# Design review: a nanobody against a MarR-family regulator

The target was a MarR-family transcriptional regulator from Rhodospirillales, possibly a single domain of it: MFGVEDEATEAAVRAYVKLMRASHAVLARTQARLAAAGLTHVQLGVLEALLHLGPLTQRDLTRKLLTSPGNLTDVIDKLARRGLVERVQCPEDRRSVRVVLTADGRRFIEELFPRHAGDIAAAMGGLDGKDLAALDALLRRLGLAAAGD

The starting nanobody, 125 residues long, was: QVQLQESGGGLVQAGGSLRLSCAASGRTSSIYAMGWFRQAPGKEREFVATISLISGYTYYTDSVKGRFTISRDNAKNTVYLQMNSLKPDDTAVYYCAAEDLLGYLIYSEGSYDYWGQGTQVTVSS

A model of the two together, with the target as the first chain:
């Protein structure tokens, strides 16, 4: 092993490198439509989470997207300036601020996502349905473990 | 890590009502949504209703809107499906499902990694 002490460590490093390189390749193949819509992948992730789960605090979004709080403040501000989301105080708890989709934001993501899903399907097309299911199960297990849940 | 247990199924006459319950146990802090799917004989499993455990927002398939109500009790990690004005076409095995941190589409069965064993609902004419 080239500076790696045991088989388990070597196997983890090999899988990690492949995960990182494969993810970058897939993101690159799905970037053009998002860029044309003026979105980053993180911005898309915020819109998807709000569509899926309804209003969320920034803490909820940070956890759902597995990202840092500082990263999301700027992301949410940019989406708000476009009129796609807004911050709303909870009527029952004024200390709680939630991010919500606007009507324009909902329409925007509902129109964009089916086309983006097609781009994702094409980018993932090197794997058949059986291999995609296996990858999905492994990534779910890895993601939950790494997130500490 | 998460176990789901349905209850409340049974036989009911058309126009009647049933209330399904689904209790979640195990590592429930990672569950963001819970919902119901159903599978009639000879058909694919289809989305019925889901509720965000974070916001309380609800989502329904068109054929049950106005008749079914999904609700939650977060303290008990339980969701309920109140089914009113039942029709023979509602006859199916009803499955509780839960979405974890990595789910992304509430109406897609692929977003749900935890499933109950199912409870039979039969609506007679």
């Amino acid at each position: 092993m080239f500076g790696v002490e045991d088989e388990a460590t070597e196997a983890a490093v090999r899988a990690y490198v492949k995960l990182m390189r494969a993810s970058h390749a897939v993101l690159a193949r799905t970037q053009a439509r998002l860029a044309a819509a003026g979105l980053t992948h993180v911005q898309l992730g915020v819109l998807e989470a709000l569509l899926h789960l309804g209003p969320l605090t920034q803490r909820d979004l940070t956890r759902k997207l597995l990202t840092s709080p500082g990263n999301l403040t700027d992301v949410i501000d940019k989406l708000a300036r476009r009129g796609l989301v807004e911050r709303v105080q909870c009527p029952e708890d004024r200390r709680s601020v939630r991010v919500v989709l606007t009507a324009d934001g909902r329409r925007f993501i509902e129109e964009l996502f089916p086309r983006h899903a097609g781009d994702i399907a094409a980018a993932m097309g090197g794997l058949d349905g059986k291999d995609l299911a296996a990858l999905d199960a492994l990534l779910r297990r890895l993601g939950l473990a790494a997130a500490g849940d | 890590q998460v176990q789901l247990q349905e209850s409340g199924g049974g036989l009911v006459q058309a126009g009647g009502s049933l209330r399904l319950s689904c209790a979640a146990s195990g590592r429930t802090s990672s569950i963001y949504a819970m919902g119901w799917f159903r599978q009639a004989p000879g058909k694919e499993r289809e989305f019925v209703a889901t509720i965000s455990l974070i916001s309380g927002y609800t989502y329904y398939t068109d054929s049950v809107k106005g008749r079914f109500t999904i609700s939650r009790d977060n303290a008990k990690n339980t969701v309920y499906l109140q089914m009113n004005s039942l029709k023979p076409d509602d006859t199916a095995v009803y499955y509780c499902a839960a979405e974890d941190l990595l789910g992304y589409l509430i109406y897609s069965e692929g977003s749900y990694d935890y499933w109950g064993q199912g409870t039979q609902v039969t609506v007679s004419s």

Both chains are numbered sequentially, without an antibody numbering scheme. The site on the target included a helix and loop running from E48 to L56, a nearby stretch from D60 to L66, and the C-terminal region from L139 to D149. The binder's CDR2 lay along target residues 53–56, CDR3 reached target H52, K64 and R140, and CDR1 approached L53, K64 and D149.

All structures and effects on binding were computed by a predictive model, and none was measured. Each variant was compared with the baseline, the best design up to that point. Replacements always refer to the binder.

## CDR3 and the target's C-terminal region

The first change was I31→R + E99→F + L102→W, and the predicted hold on the target was neither tighter nor looser. Binder W102 kept leucine's contacts with target R140 and G143 and added L66 and L144. F99 rested against target L53, giving up glutamate's hydrogen bond to H52 and salt bridge with K64. Position 31 made no lasting contact either way. Added nonpolar contact may have offset the lost polar bonds, and the baseline was unchanged.

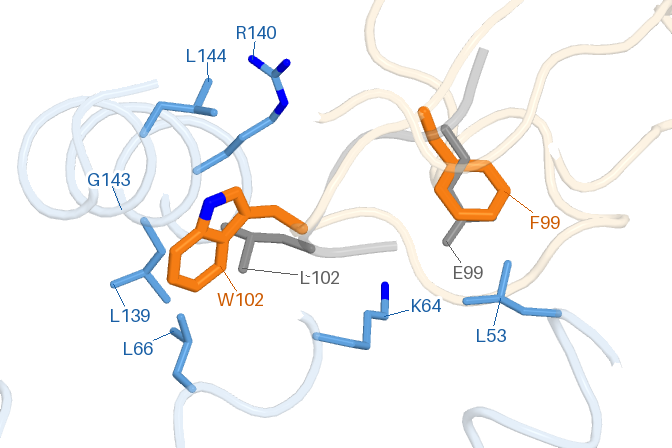
L102→W and E99→F near target L53, K64, L66, R140 and L144, with old side chains gray, new ones orange and target residues blue. These views use one predicted model apiece and draw its polar contacts as dashes; the text follows the consensus of the predictions, so the two can differ.

For the binder carrying R27→A + S111→Q, predicted association was disfavored relative to the baseline. Binder R27 had hydrogen-bonded to the backbone of target D149, while S111 had only grazed H52. The variant could not be placed reliably on the target, and the contacts did not reveal which replacement was responsible.

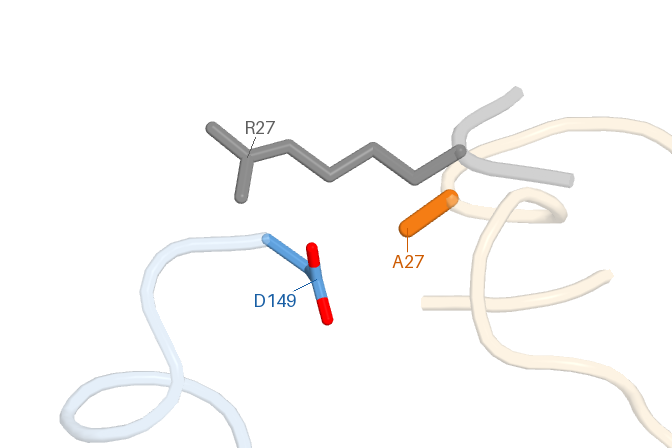
R27→A beside target D149.

## CDR2 and CDR3 around target residues 52–66

The predicted consequence of S30→L + S55→D + Y57→N was greatly weakened binding, with no dependable bound structure. Binder S55 had hydrogen-bonded to the backbone of target L53 and, with Y57, covered G54 and P55. S30 had touched target D149. Aspartate may have suited this uncharged loop poorly, and asparagine offered proline less surface than an aromatic ring.

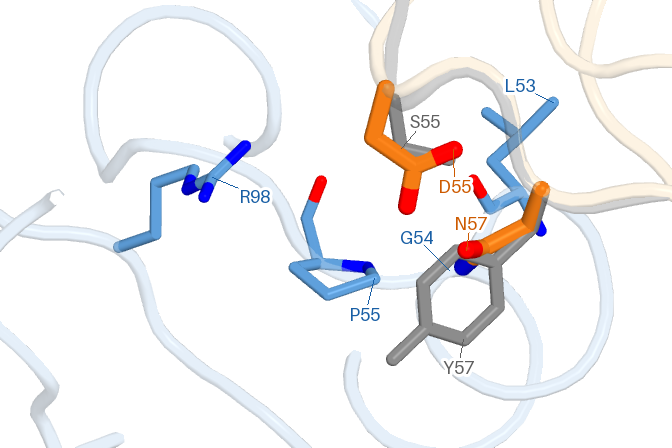
S55→D and Y57→N overlaid on the baseline pose, near target L53, G54, P55 and R98.

L102→P + L105→V gave a much worse predicted binder, whose placement was uncertain. Binder L102 had lain against target R140 and G143, and L105 had touched F113 while bonding to H52 through its backbone. Proline and β-branched valine both restrict the backbone and could have distorted CDR3.

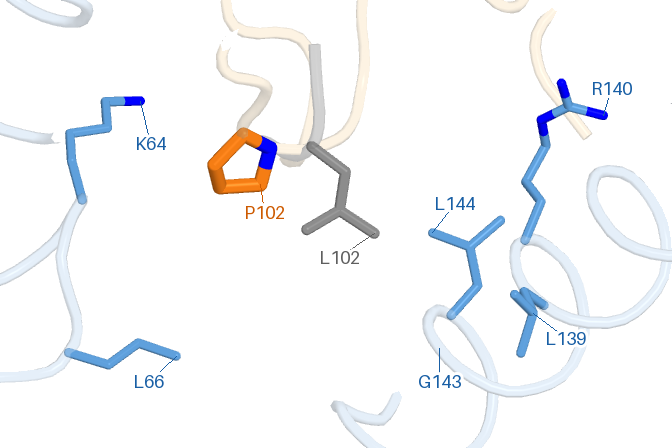
L102→P near target L66, R140, G143 and L144.

The S55→V + D100→G + G103→I variant was predicted to be far less able to bind, and no clear pose emerged. It removed the binder's S55 hydroxyl and the D100 carboxylate that paired with target R140. It also added bulk at G103, whose backbone had bonded to target K64. Any of these could have been costly.

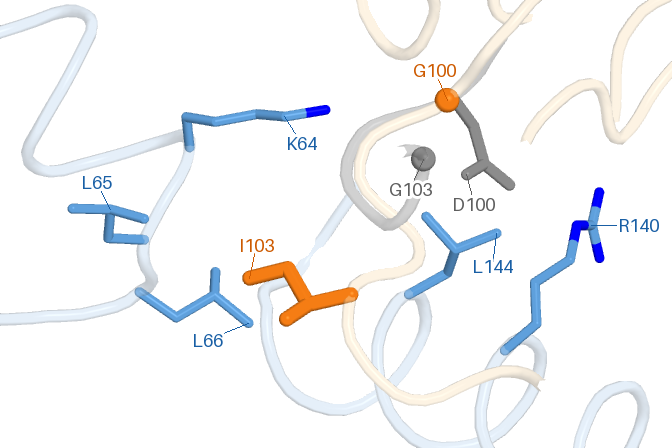
G103→I and D100→G overlaid on the baseline pose, near target K64, L66, R140 and L144.

The computed verdict on S55→E + S111→G was strongly detrimental, again without a reliable pose. Binder S111 had made little contact, whereas S55 had fitted closely against target residues 53–55. Aspartate, valine and glutamate at 55 had now all appeared in poor variants, suggesting a need for a small hydrogen-bonding side chain, though none was tested alone.

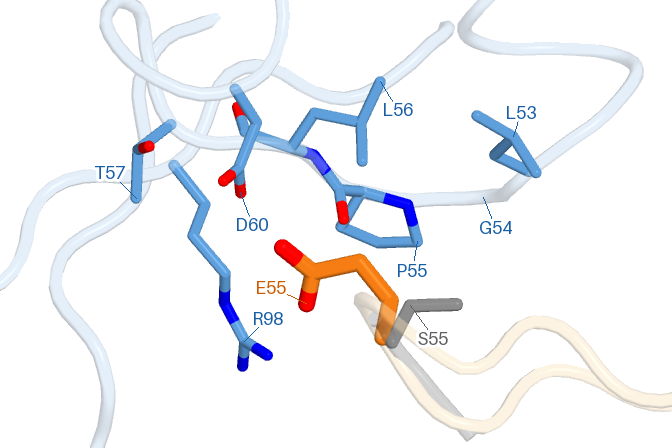
S55→E overlaid on the baseline pose, near target L53, G54, P55 and D60.

With Y32→H + S52→P + L101→N, the predicted hold was far looser and the binding mode unresolved. Binder Y32 had contacted target L53 and K64, S52 had bonded to the L53 backbone, and L101 had lain across R63, K64 and L66. Proline lacks serine's hydroxyl, and asparagine probably suited the nonpolar parts of those side chains less than leucine did.

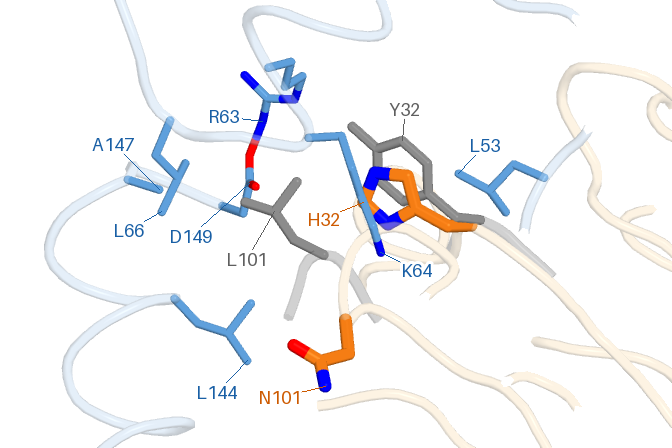
L101→N and Y32→H overlaid on the baseline pose, near target L53, R63, K64 and L66.

## CDR3 against the target's helices

For the binder carrying L102→F + L105→Y, predicted association was favored, and this became the baseline. Binder F102 added target L144 to its contacts with R140 and G143. Y105 lay against target E48, L51 and H52, with a backbone hydrogen bond to E48, where leucine had touched F113 and bonded to H52. The broader rings plausibly covered the helices better, outweighing losses that included the salt bridge from binder E99 to target K64. Neither replacement was isolated.

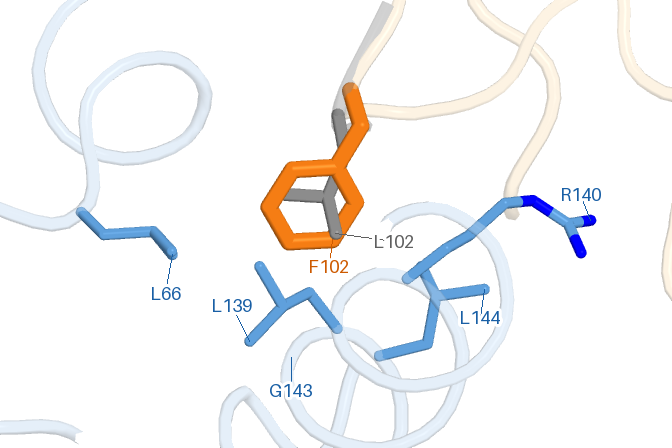
L102→F among target L66, L139, R140, G143 and L144.

Y32→I + G103→W + D113→Y greatly weakened predicted binding and left no trustworthy pose. Binder Y32 had touched target L53 and K64 and bonded to R63, while D113 had formed a salt bridge with R140 that tyrosine could not make. As with isoleucine earlier, a large residue at binder 103 may have crowded the backbone's approach to target K64.

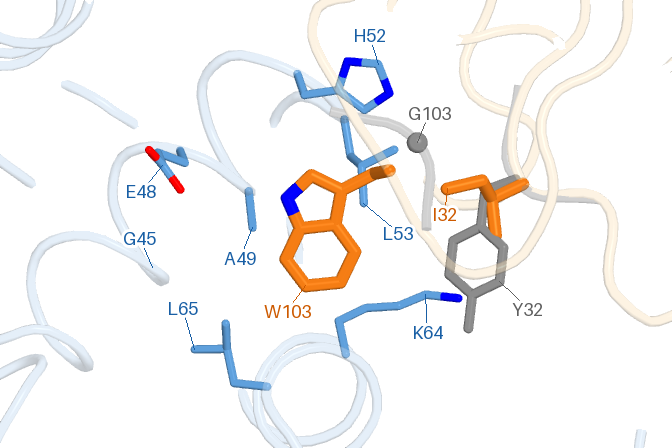
G103→W and Y32→I near target E48, H52, L53 and K64.

E99→G + F102→L made a much worse predicted binder that could not be positioned with confidence. Binder E99 had bonded to target H52, and F102 had covered R140, G143 and L144. Leucine at 102 had worked in the starting model, which cast suspicion on glycine. Since phenylalanine had been tolerated at 99, lost bulk or added flexibility seemed likelier causes than lost charge.

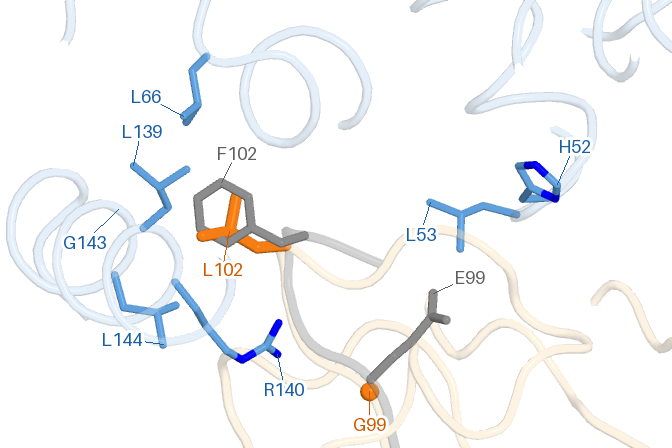
F102→L and E99→G near target H52, L53, R140 and L144.

The Y104→D + Y107→F variant was expected to be far less able to bind, and its pose was undetermined. Binder Y104 had only brushed target E48 and H52, and Y107 had brushed L51 and H52. These faint contacts did not explain the drop, although aspartate could have been repelled by target E48.

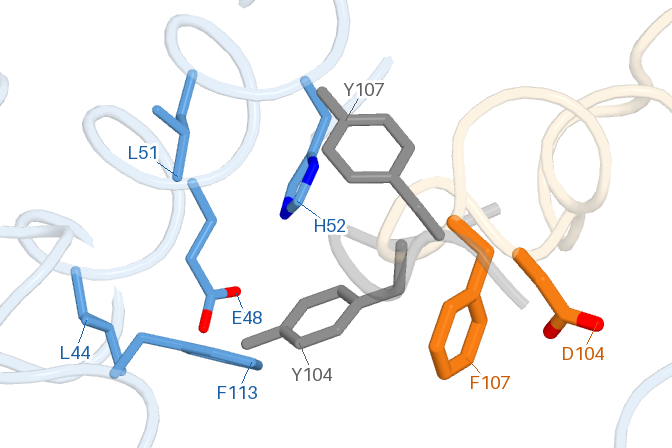
Y107→F and Y104→D near target E48, L51, H52 and F113.

## CDR1, CDR2 and the surface around target R63

The computed verdict on R27→D + Y32→Q + I54→P was beneficial, and all three were carried into the baseline. Binder P54 kept isoleucine's contact with target L56, lost D60 and gained a backbone hydrogen bond to R98. Q32 retained only the contact with target L53. D27 made no persistent contact, but R27 had by then only skimmed target D149. Binder Y59 also gained a bond to the target G54 backbone, and Y105 shifted its backbone bond from E48 to H52. Proline may have held CDR2 in a favorable shape, though the credit could not be divided.

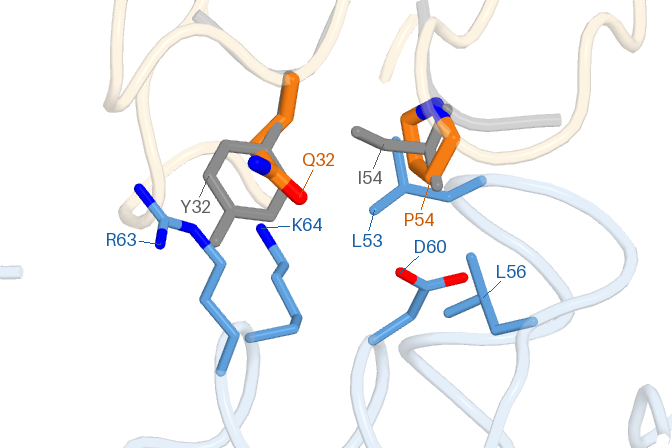
I54→P and Y32→Q near target L53, L56, D60, R63 and K64.

The change S30→Y + L101→E left the predicted hold far looser. Binder Y30 reached target L144, which serine had scarcely met. E101 kept the backbone bond to target K64 and replaced leucine's packing against R63 with a salt bridge. Meanwhile, binder F102 lost target R140 and Y105 lost its bond to H52. The new charge pair apparently did not make up for the disturbance to CDR3.

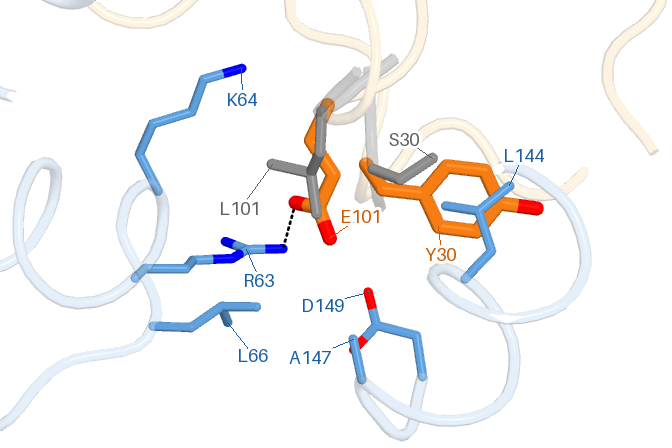
L101→E and S30→Y near target R63, K64, L66 and L144.

For the binder carrying S29→K + P54→V + F102→A, predicted association was strongly disfavored, with no credible pose. The backbones of binder S29 and P54 had bonded to target R63 and R98, respectively. F102 had spanned target L66, R140, G143 and L144, a surface that alanine was probably too small to cover. Lysine also brought positive charge near target R63.

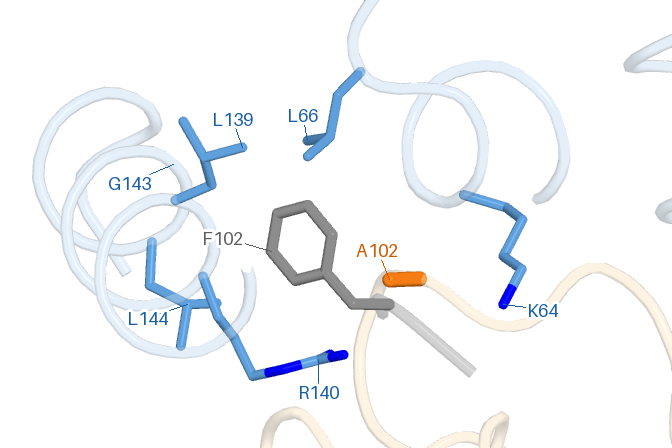
F102→A near target L66, R140, G143 and L144.

## Polar contacts with target H52 and R140

The predicted consequence of Y59→H + Y105→Q was weakened binding. Binder Y59 had hydrogen-bonded to the backbones of target H52 and G54, whereas the shorter histidine only just reached L51 and H52. Q105 kept the backbone bond to target H52, making position 59 the likelier source of the loss.

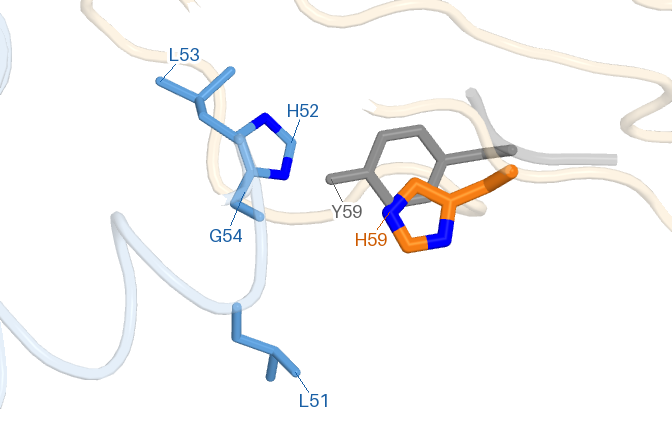
Y59→H near target L51, H52, L53 and G54.

S29→R + D100→H yielded a much worse predicted binder. Binder R29 lost serine's backbone bond to target R63 and lay loosely near D149. H100 still touched target L144 but lost the salt bridge with R140, and binder F102 and Y114 lost their R140 contacts too. Together with the earlier glycine variant, this suggested that the acid at 100 helped organize the binder around that arginine.

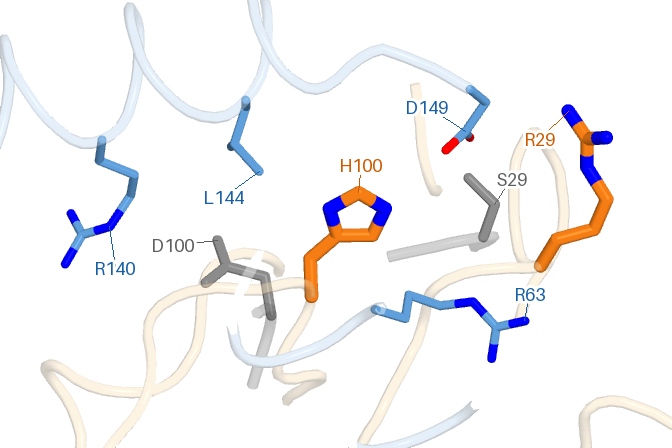
D100→H and S29→R near target R63, R140, L144 and D149.

## What the target favors

The best design carried R27→D + Y32→Q + I54→P + L102→F + L105→Y. It was predicted to bind far better than the start, with a confidently modelled interface: QVQLQESGGGLVQAGGSLRLSCAASGDTSSIQAMGWFRQAPGKEREFVATISLPSGYTYYTDSVKGRFTISRDNAKNTVYLQMNSLKPDDTAVYYCAAEDLFGYYIYSEGSYDYWGQGTQVTVSS

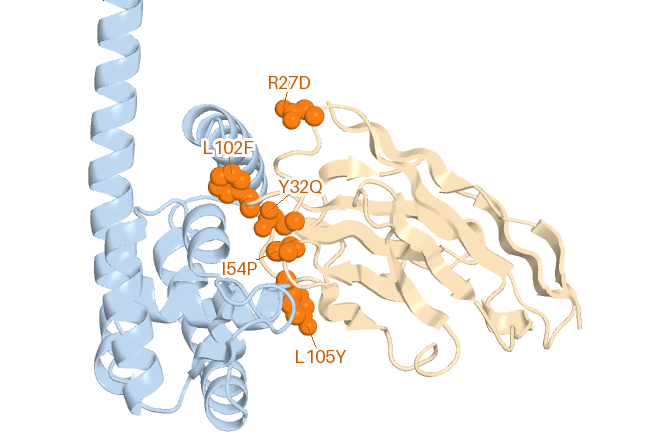
The final complex, with the target pale blue, the binder pale orange and side chains that differ from the start shown as orange spheres.

The predictions favored a large hydrophobic residue at binder 102, with phenylalanine covering target L66, R140, G143 and L144. They also favored acids at binder 100 and 113, joined by Y114, around target R140. Leucine at 101 and glycine at 103 suited the approach to target R63 and K64, while the backbones of binder Y105 and I106 and the side chain of E99 held target H52.

In CDR2, the favored arrangement used small hydroxyl side chains at 52 and 55 to bond to the target L53 backbone, proline at 54 against L56, and tyrosines at 57 and 59 along the same stretch. Binder 27 and 31 contributed little direct contact.

The predictions argued against shrinking binder 102, enlarging 55 or 103, removing the acid at 100, making 101 polar, or putting glycine at 99. Every variant combined replacements, so these preferences remain inferences about individual positions.